Designing a nanobody against a RelE/ParE family toxin

The target is a type II toxin-antitoxin system RelE/ParE family toxin from Gammaproteobacteria.

Target sequence: MSSKYKIRKKALMDLEKIWLYTFNHWGVEQADDYVRLITDKFEWLAENPKAGQPRHEIKSGYLSALAGSHLIFYKLTRHQPDIVSVIHQKADISSRVGSPKEKFLP

Starting nanobody, numbered sequentially along the chain: QVQLVESGGGLVQPGGSLRLSCAASGFTFSDYSMTWVRQAPGKGPEWIAVIFADGSIYRTDSTKGRFTISRDNAKNTLYLQMTSLKPEDTALYYCAKIAIWKGPRAYRGPGTQVTVSS

In silico complex, binder last:
Amino acid sequence: MSSKYKIRKKALMDLEKIWLYTFNHWGVEQADDYVRLITDKFEWLAENPKAGQPRHEIKSGYLSALAGSHLIFYKLTRHQPDIVSVIHQKADISSRVGSPKEKFLP
Amino acid sequence: QVQLVESGGGLVQPGGSLRLSCAASGFTFSDYSMTWVRQAPGKGPEWIAVIFADGSIYRTDSTKGRFTISRDNAKNTLYLQMTSLKPEDTALYYCAKIAIWKGPRAYRGPGTQVTVSS
């Protein structure tokens, strides 16, 4: 677990779903590579915390950043990213942010 | 050392039911998401369902409504209740522990064979 950023349970579950979906469609190597692409972006955001796009329309203080086909939603606490969710860019984002029970496209 | 041991497979007729079990040891079972994966002869592996550490479930569309994943954290056991079995469900079924934090590390058991045939 990295001290560069925090990851909420919802976001961890999102990553697990993304890995499983990618695994079923393209195999283990592609699933590993794609999840690494996303987690590398978490580290980049820790070094560039204000680089995300403000998402006030979803919730005050939220930011987003693109990794592959997914948007990373996060907020900042003392310049540390707190990763809230990872949602496919074509999904219904407003209904899925902050809730692990929501149906989503990984 | 992580150990996963599946049981409950066997030969069953179409329309039948089976309950698979996966006994886990060597890790804090309740902290991890657990999944069932199947592999039919000549095919690649296919995850079927995952039950997350918080108890929520995510499953593939291909088995929706027929297979139910569950866990008993007090017994360190993962279950797959299978109903309305079809010949295309014939496969080796294994459980796996999901741990993607330090790079994906699929810990799986040896599997239990399910054969659906008349």
């Amino acid at each position: 677990m990295s001290s560069k950023y925090k990851i909420r349970k919802k976001a961890l579950m999102d990553l697990e779903k993304i890995w499983l979906y990618t695994f079923n469609h393209w195999g283990v190597e592609q699933a590993d590579d794609y999840v690494r692409l996303i987690t590398d972006k978490f580290e980049w955001l820790a070094e560039n915390p204000k680089a995300g796009q403000p998402r006030h329309e979803i919730k005050s203080g939220y930011l987003s950043a693109l990794a592959g086909s997914h948007l990373i939603f996060y907020k900042l606490t003392r310049h540390q990213p707190d990763i809230v969710s990872v949602i496919h860019q074509k999904a219904d984002i407003s209904s899925r942010v902050g809730s692990p029970k929501e149906k989503f496209l990984p | 050392q992580v150990q996963l041991v599946e049981s409950g497979g066997g030969l069953v007729q179409p329309g039948g039911s089976l309950r698979l079990s996966c006994a886990a040891s060597g890790f804090t079972f309740s902290d991890y998401s657990m999944t069932w994966v199947r592999q039919a002869p000549g095919k690649g592996p296919e995850w079927i369902a995952v039950i997350f550490a918080d108890g929520s479930i995510y499953r593939t569309d291909s088995t929706k409504g027929r297979f139910t994943i569950s866990r008993d954290n007090a017994k360190n056991t993962l279950y797959l209740q299978m109903t309305s079995l079809k010949p295309e469900d014939t496969a080796l079924y294994y459980c796996a522990k999901i741990a993607i934090w330090k790079g994906p590390r699929a810990y799986r058991g040896p599997g239990t064979q399910v054969t659906v045939s008349s």

All structures and binding effects described here are predicted by computation, not measured.

What does S33G do to the starting design, our first template? In the binder's CDR1, Ser33 hydrogen-bonds to target Glu16.

Result: A large predicted loss. The binder can no longer be placed reliably, suggesting that the serine hydroxyl helps anchor it.

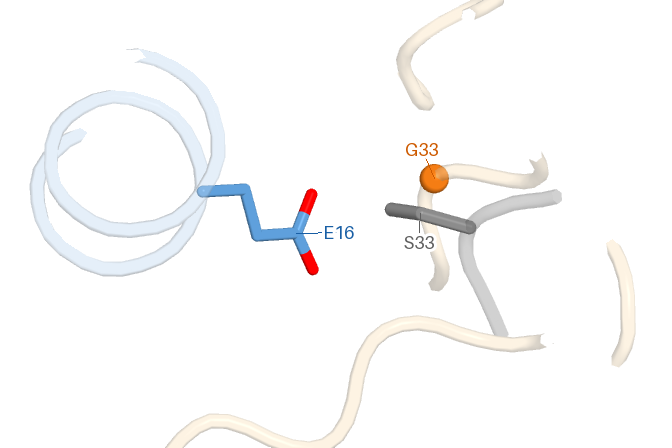
S33G beside target Glu16, with the old side chain gray, the new one orange and the target blue. Only one of the repeated predictions is pictured each time, with dashes for its possible hydrogen bonds; the text counts only contacts that most of the models share.

How do F52Y, I100V and P104Q fare together? Phe52 in CDR2 touches target Met13, Glu16 and Lys17. In CDR3, Ile100 meets target Leu12, Leu15 and Glu16, and Pro104 rests on target Trp19.

Result: The variant scores far below the template. The binder shifts and loses its Ser33 hydrogen bond. Tyr52 moves to target Leu12 and Val100 to target Trp19, Asp32 and Val35, while Gln104 finds no lasting partner. No single substitution can be blamed.

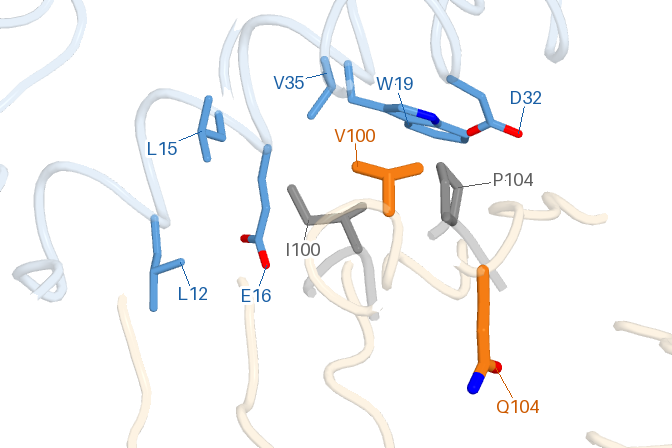
I100V and P104Q with target Leu12, Leu15, Glu16, Trp19, Asp32 and Val35.

What about Y58K in CDR2, where the tyrosine lies against target Lys17?

Result: The modelled interaction gets much weaker. Lys58 makes no persistent contact, and framework Trp47 loses its hydrogen bonds to target Leu20 and Asn24, although binder Arg105 gains a salt bridge to target Asp32. Repulsion between the lysines is a plausible cause.

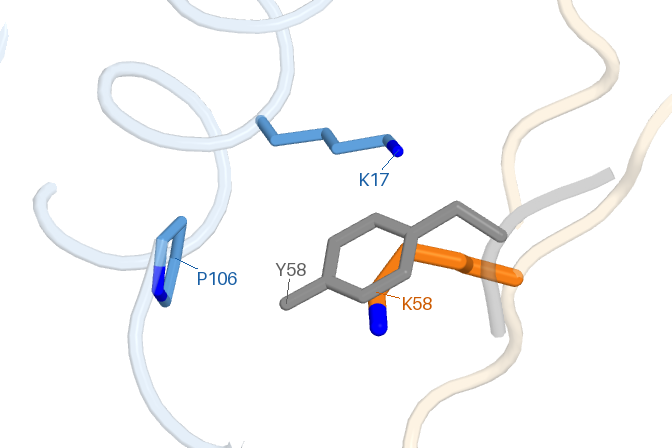
Y58K with target Lys17 and Pro106.

Ala106 in CDR3 has no regular partner on the target. What happens with A106L?

Result: A predicted gain, and this design becomes the template. Leu106 reaches target Trp19 and Phe23, probably covering aromatic surface that alanine is too short to bury. Binder Pro104 leaves that tryptophan, while binder Trp47 and Tyr58 pick up contacts with the target's C-terminal tail.

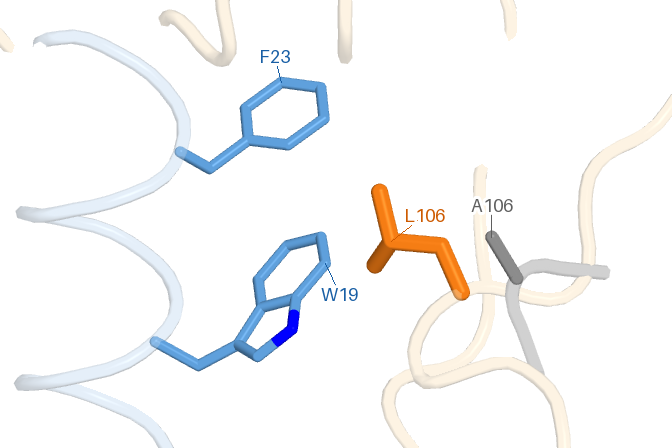
A106L beside target Trp19 and Phe23.

What follows from combining Y58R, I100R and R105G? Binder Tyr58 now hydrogen-bonds to target Lys17 and the tail backbone at Lys101 and Glu102. In CDR3, Ile100 sits among target Leu12, Leu15, Glu16 and Trp19, and Arg105 also touches that tryptophan.

Result: The calculation strongly disfavors this step and finds no dependable binding arrangement. Arginine may suit neither the lysines near position 58 nor the leucines near position 100, but the effects cannot be separated.

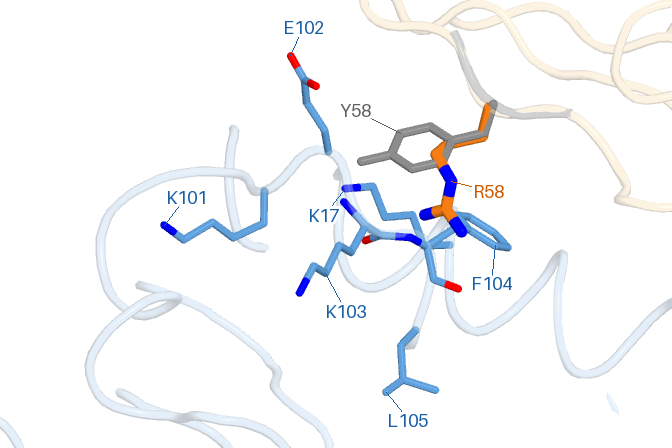
Y58R laid onto the template's pose, with target Lys17 and tail residues Lys101 to Leu105.

What does F52Y do alone? It adds a hydroxyl to the CDR2 ring that contacts target Met13, Glu16, Lys17 and Leu20.

Result: It is predicted to destabilize the complex greatly. Tyr52 keeps those contacts except Leu20, but binder Tyr58 loses hydrogen bonds to target Lys17 and Glu102, and binder Trp47 leaves target Phe104. The hydroxyl may disturb how this particular template holds the tail.

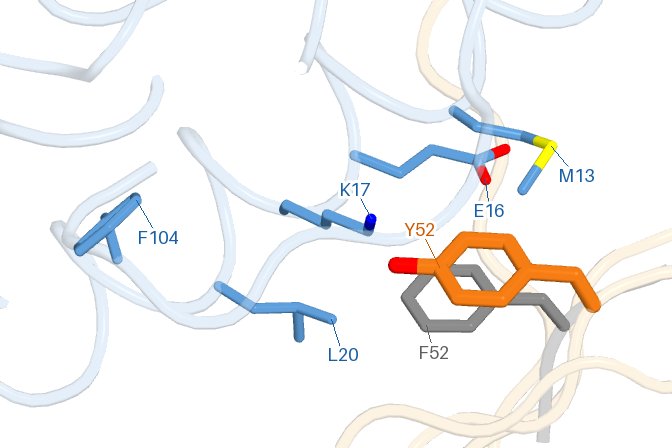
F52Y with target Met13, Glu16, Lys17, Leu20 and Phe104.

And F52D, which replaces the same ring with a short, charged side chain?

Result: Another large predicted loss. Asp52 only grazes target Met13, the binder moves, and tail contacts disappear. This stretch of target helix seems to need a broad nonpolar face against it.

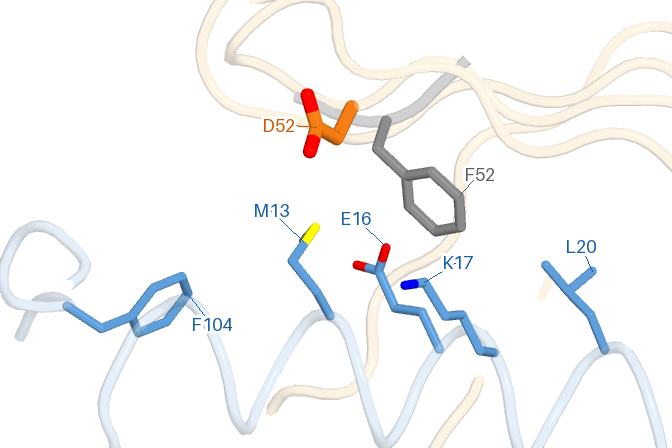
F52D with target Met13, Glu16, Lys17, Leu20 and Phe104.

How does Y58D compare with the template? Besides its hydrogen bonds, binder Tyr58 leans on target Lys17, Glu102, Lys103 and Phe104.

Result: It scores above the template and is carried forward with A106L. Asp58 forms a salt bridge to target Lys103, and framework Val37 gains contact with target Phe23, though binder Trp47 loses target Phe104. Negative charge probably suits these lysine-rich surroundings, consistent with the earlier variants carrying Lys58 or Arg58.

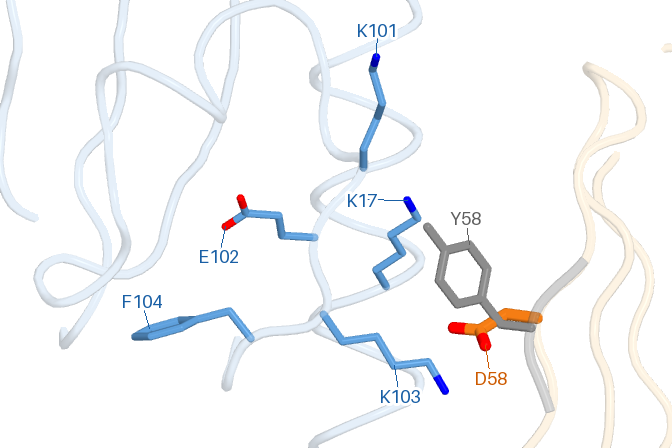
Y58D with target Lys17, Lys101, Glu102, Lys103 and Phe104.

With Asp58 in the binder, what does F52Y do? The phenylalanine still touches target Met13, Glu16, Lys17 and Leu20.

Result: Predicted binding is essentially unchanged, and the template keeps Phe52. Tyr52 contacts target Met13, Lys17 and Leu20. Its earlier cost may have depended on the binder's Tyr58 hydrogen bonds, which are no longer there to lose.

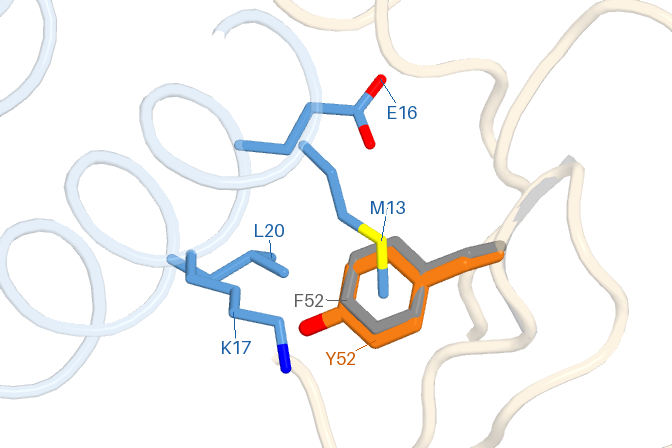
F52Y beside target Met13, Glu16, Lys17 and Leu20.

What if S33M exchanges the CDR1 hydroxyl bonded to target Glu16 for a longer, nonpolar side chain?

Result: The modelled interaction weakens sharply. Met33 touches the glutamate and bonds to it through the backbone, but the binder shifts and its Trp47 loses the hydrogen bond to target Leu20. The site appears to call for something small and polar.

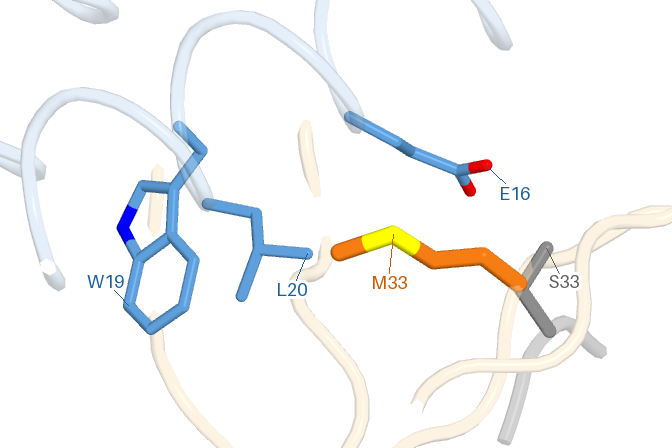
S33M with target Glu16, Trp19 and Leu20.

What is the joint effect of S56F, I98H and L106Y? Ser56 in CDR2 only brushes target Met13. In CDR3, Ile98 contacts target Glu16 and Leu20, and Leu106 covers target Trp19 and Phe23.

Result: This step scores far below the template. Phe56 rests on target Met13, His98 hydrogen-bonds to target Glu16, and Tyr106 extends to target Val28. However, binder Trp47 loses its bond to target Leu20, and binder Trp101 leaves target Thr39 and Phe42. The new contacts apparently fail to repay what they disrupt.

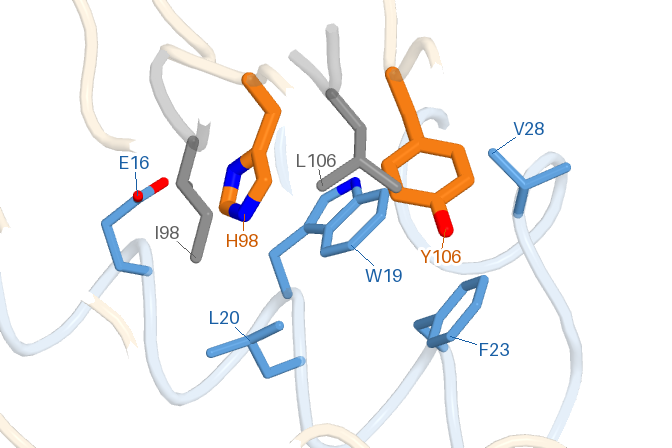
I98H and L106Y with target Glu16, Trp19, Leu20, Phe23 and Val28.

How does CDR3 respond to I98E, I100L and L106H? Between them, the original side chains cover target Leu15, Glu16, Trp19, Leu20 and Phe23.

Result: A large predicted loss, with the binder repositioned. Glu98 scarcely reaches target Glu16, Leu100 keeps only target Trp19, and His106 has no stable partner. Facing glutamates and reduced nonpolar contact could both contribute.

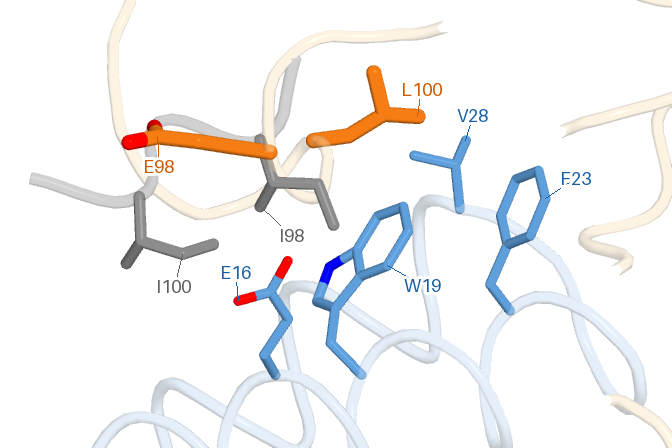
I100L and I98E, with the old binder laid onto the new pose, near target Glu16, Trp19, Phe23 and Val28.

What about I98F alone, putting a ring where the CDR3 isoleucine meets target Glu16 and Leu20?

Result: The calculation disfavors it. Phe98 adds target Trp19 to those contacts, but binder Val37 loses target Phe23 and binder Arg105 loses target Asp32. The rigid ring may be too bulky for neighboring residues to settle.

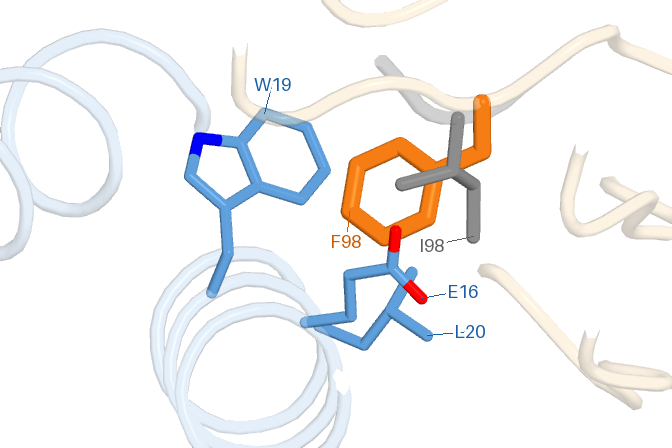
I98F beside target Glu16, Trp19 and Leu20.

What do T35W, I100W and W101L do together? Thr35 in CDR1 lightly contacts target Leu20. In CDR3, Ile100 touches target Leu15, Glu16 and Trp19, while Trp101 spans target Tyr5, Ile7, Leu12, Leu15, Thr39 and Phe42.

Result: They are predicted to destabilize the complex severely. Both new tryptophans reach target Trp19, and Leu101 retains target Tyr5, Ile7 and Leu12. The binder moves, perhaps pushed by the added bulk, and its Trp47 hydrogen bonds break.

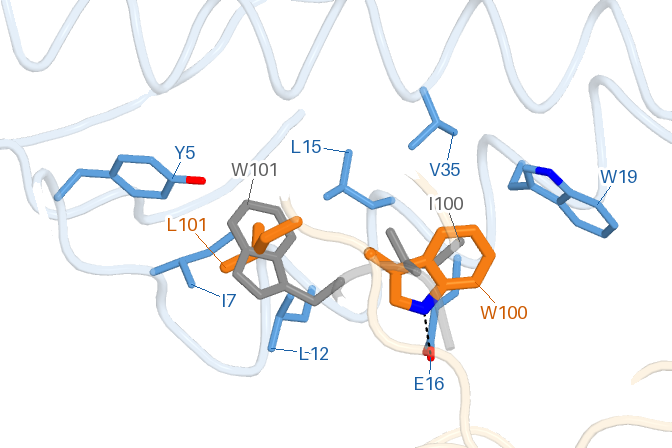
W101L and I100W with target Tyr5, Ile7, Leu12, Leu15, Glu16, Trp19 and Val35.

How does L106H fare by itself, replacing the CDR3 leucine on target Trp19 and Phe23?

Result: The modelled interaction gets weaker. His106 holds no lasting contact, and neighboring binder Arg105 leaves target Trp19 and Asp32. The more polar histidine is probably a poorer match for this aromatic patch.

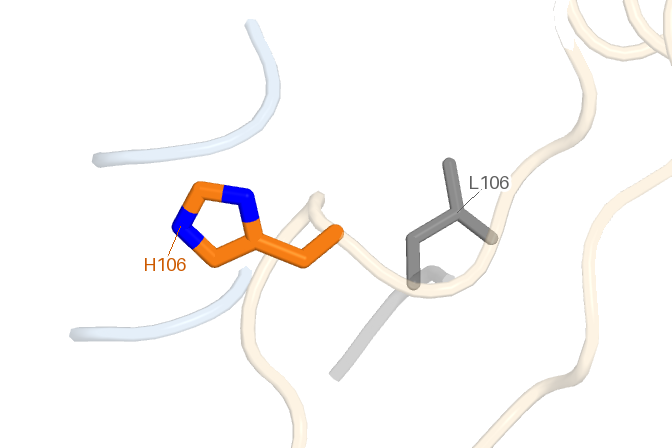
L106H, with the old binder laid onto the new pose and no target residue near enough to draw.

What happens with S33Y, which moves the CDR1 hydroxyl that bonds to target Glu16 out onto a ring?

Result: It scores far below the template, and no trustworthy placement emerges. A hydroxyl seems to help here only on a short side chain.

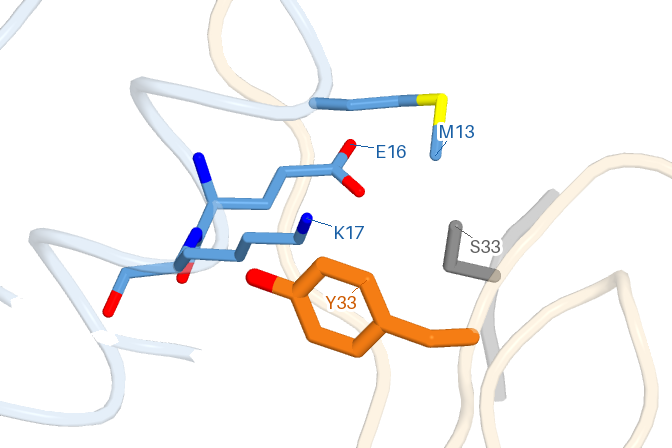
S33Y with target Met13, Glu16 and Lys17.

What comes of combining F52Y, I98L and W101L? Binder Phe52 lies on target Met13, Glu16, Lys17 and Leu20, binder Ile98 on target Glu16 and Leu20, and binder Trp101 across the patch around target Ile7, Leu12 and Phe42.

Result: The calculation favors this step, and all three substitutions enter the template. Tyr52 keeps its predecessor's contacts except target Leu20, Leu98 adds target Trp19, and Leu101 touches just target Ile7 and Leu12. Leu98 may reach the tryptophan without phenylalanine's bulk, but the contacts do not clearly explain the gain, and no substitution can take sole credit.

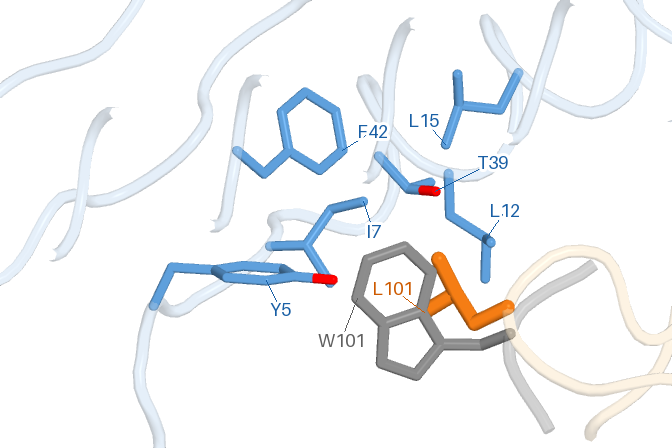
W101L with target Tyr5, Ile7, Leu12, Leu15, Thr39 and Phe42.

The best design carries F52Y, Y58D, I98L, W101L and A106L, a large predicted gain over the start, and its interface is modelled with confidence.

Final sequence: QVQLVESGGGLVQPGGSLRLSCAASGFTFSDYSMTWVRQAPGKGPEWIAVIYADGSIDRTDSTKGRFTISRDNAKNTLYLQMTSLKPEDTALYYCAKLAILKGPRLYRGPGTQVTVSS

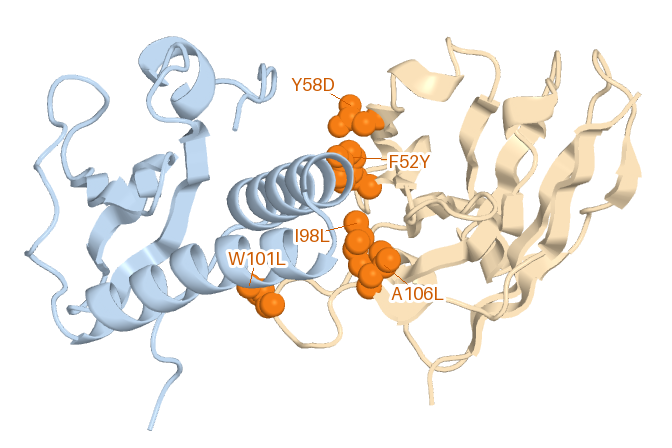
The final complex, with the target pale blue, the binder pale orange and side chains that differ from the start as orange spheres.

The predictions favor a binder that covers the target helix from Leu12 to Asn24 while preserving its hydrogen bonds, from small, polar Ser33 to target Glu16 and from framework Trp47 to target Leu20 and Asn24. They favor medium-sized aliphatic side chains at binder positions 98, 100 and 106, around target Trp19, and accept leucine at 101 in the combination tried. Binder position 52 suits an aromatic ring, with tyrosine's acceptability depending on the surrounding substitutions. Position 58 prefers aspartate near the target's lysines, although its salt bridge is not seen in the final model.

The calculations disfavor replacing binder Ser33, positive charge at 58, aspartate at 52, phenylalanine at 98 and histidine at 106. Every substitution set that shifts the binder's pose brings a large predicted loss, even when it adds new contacts.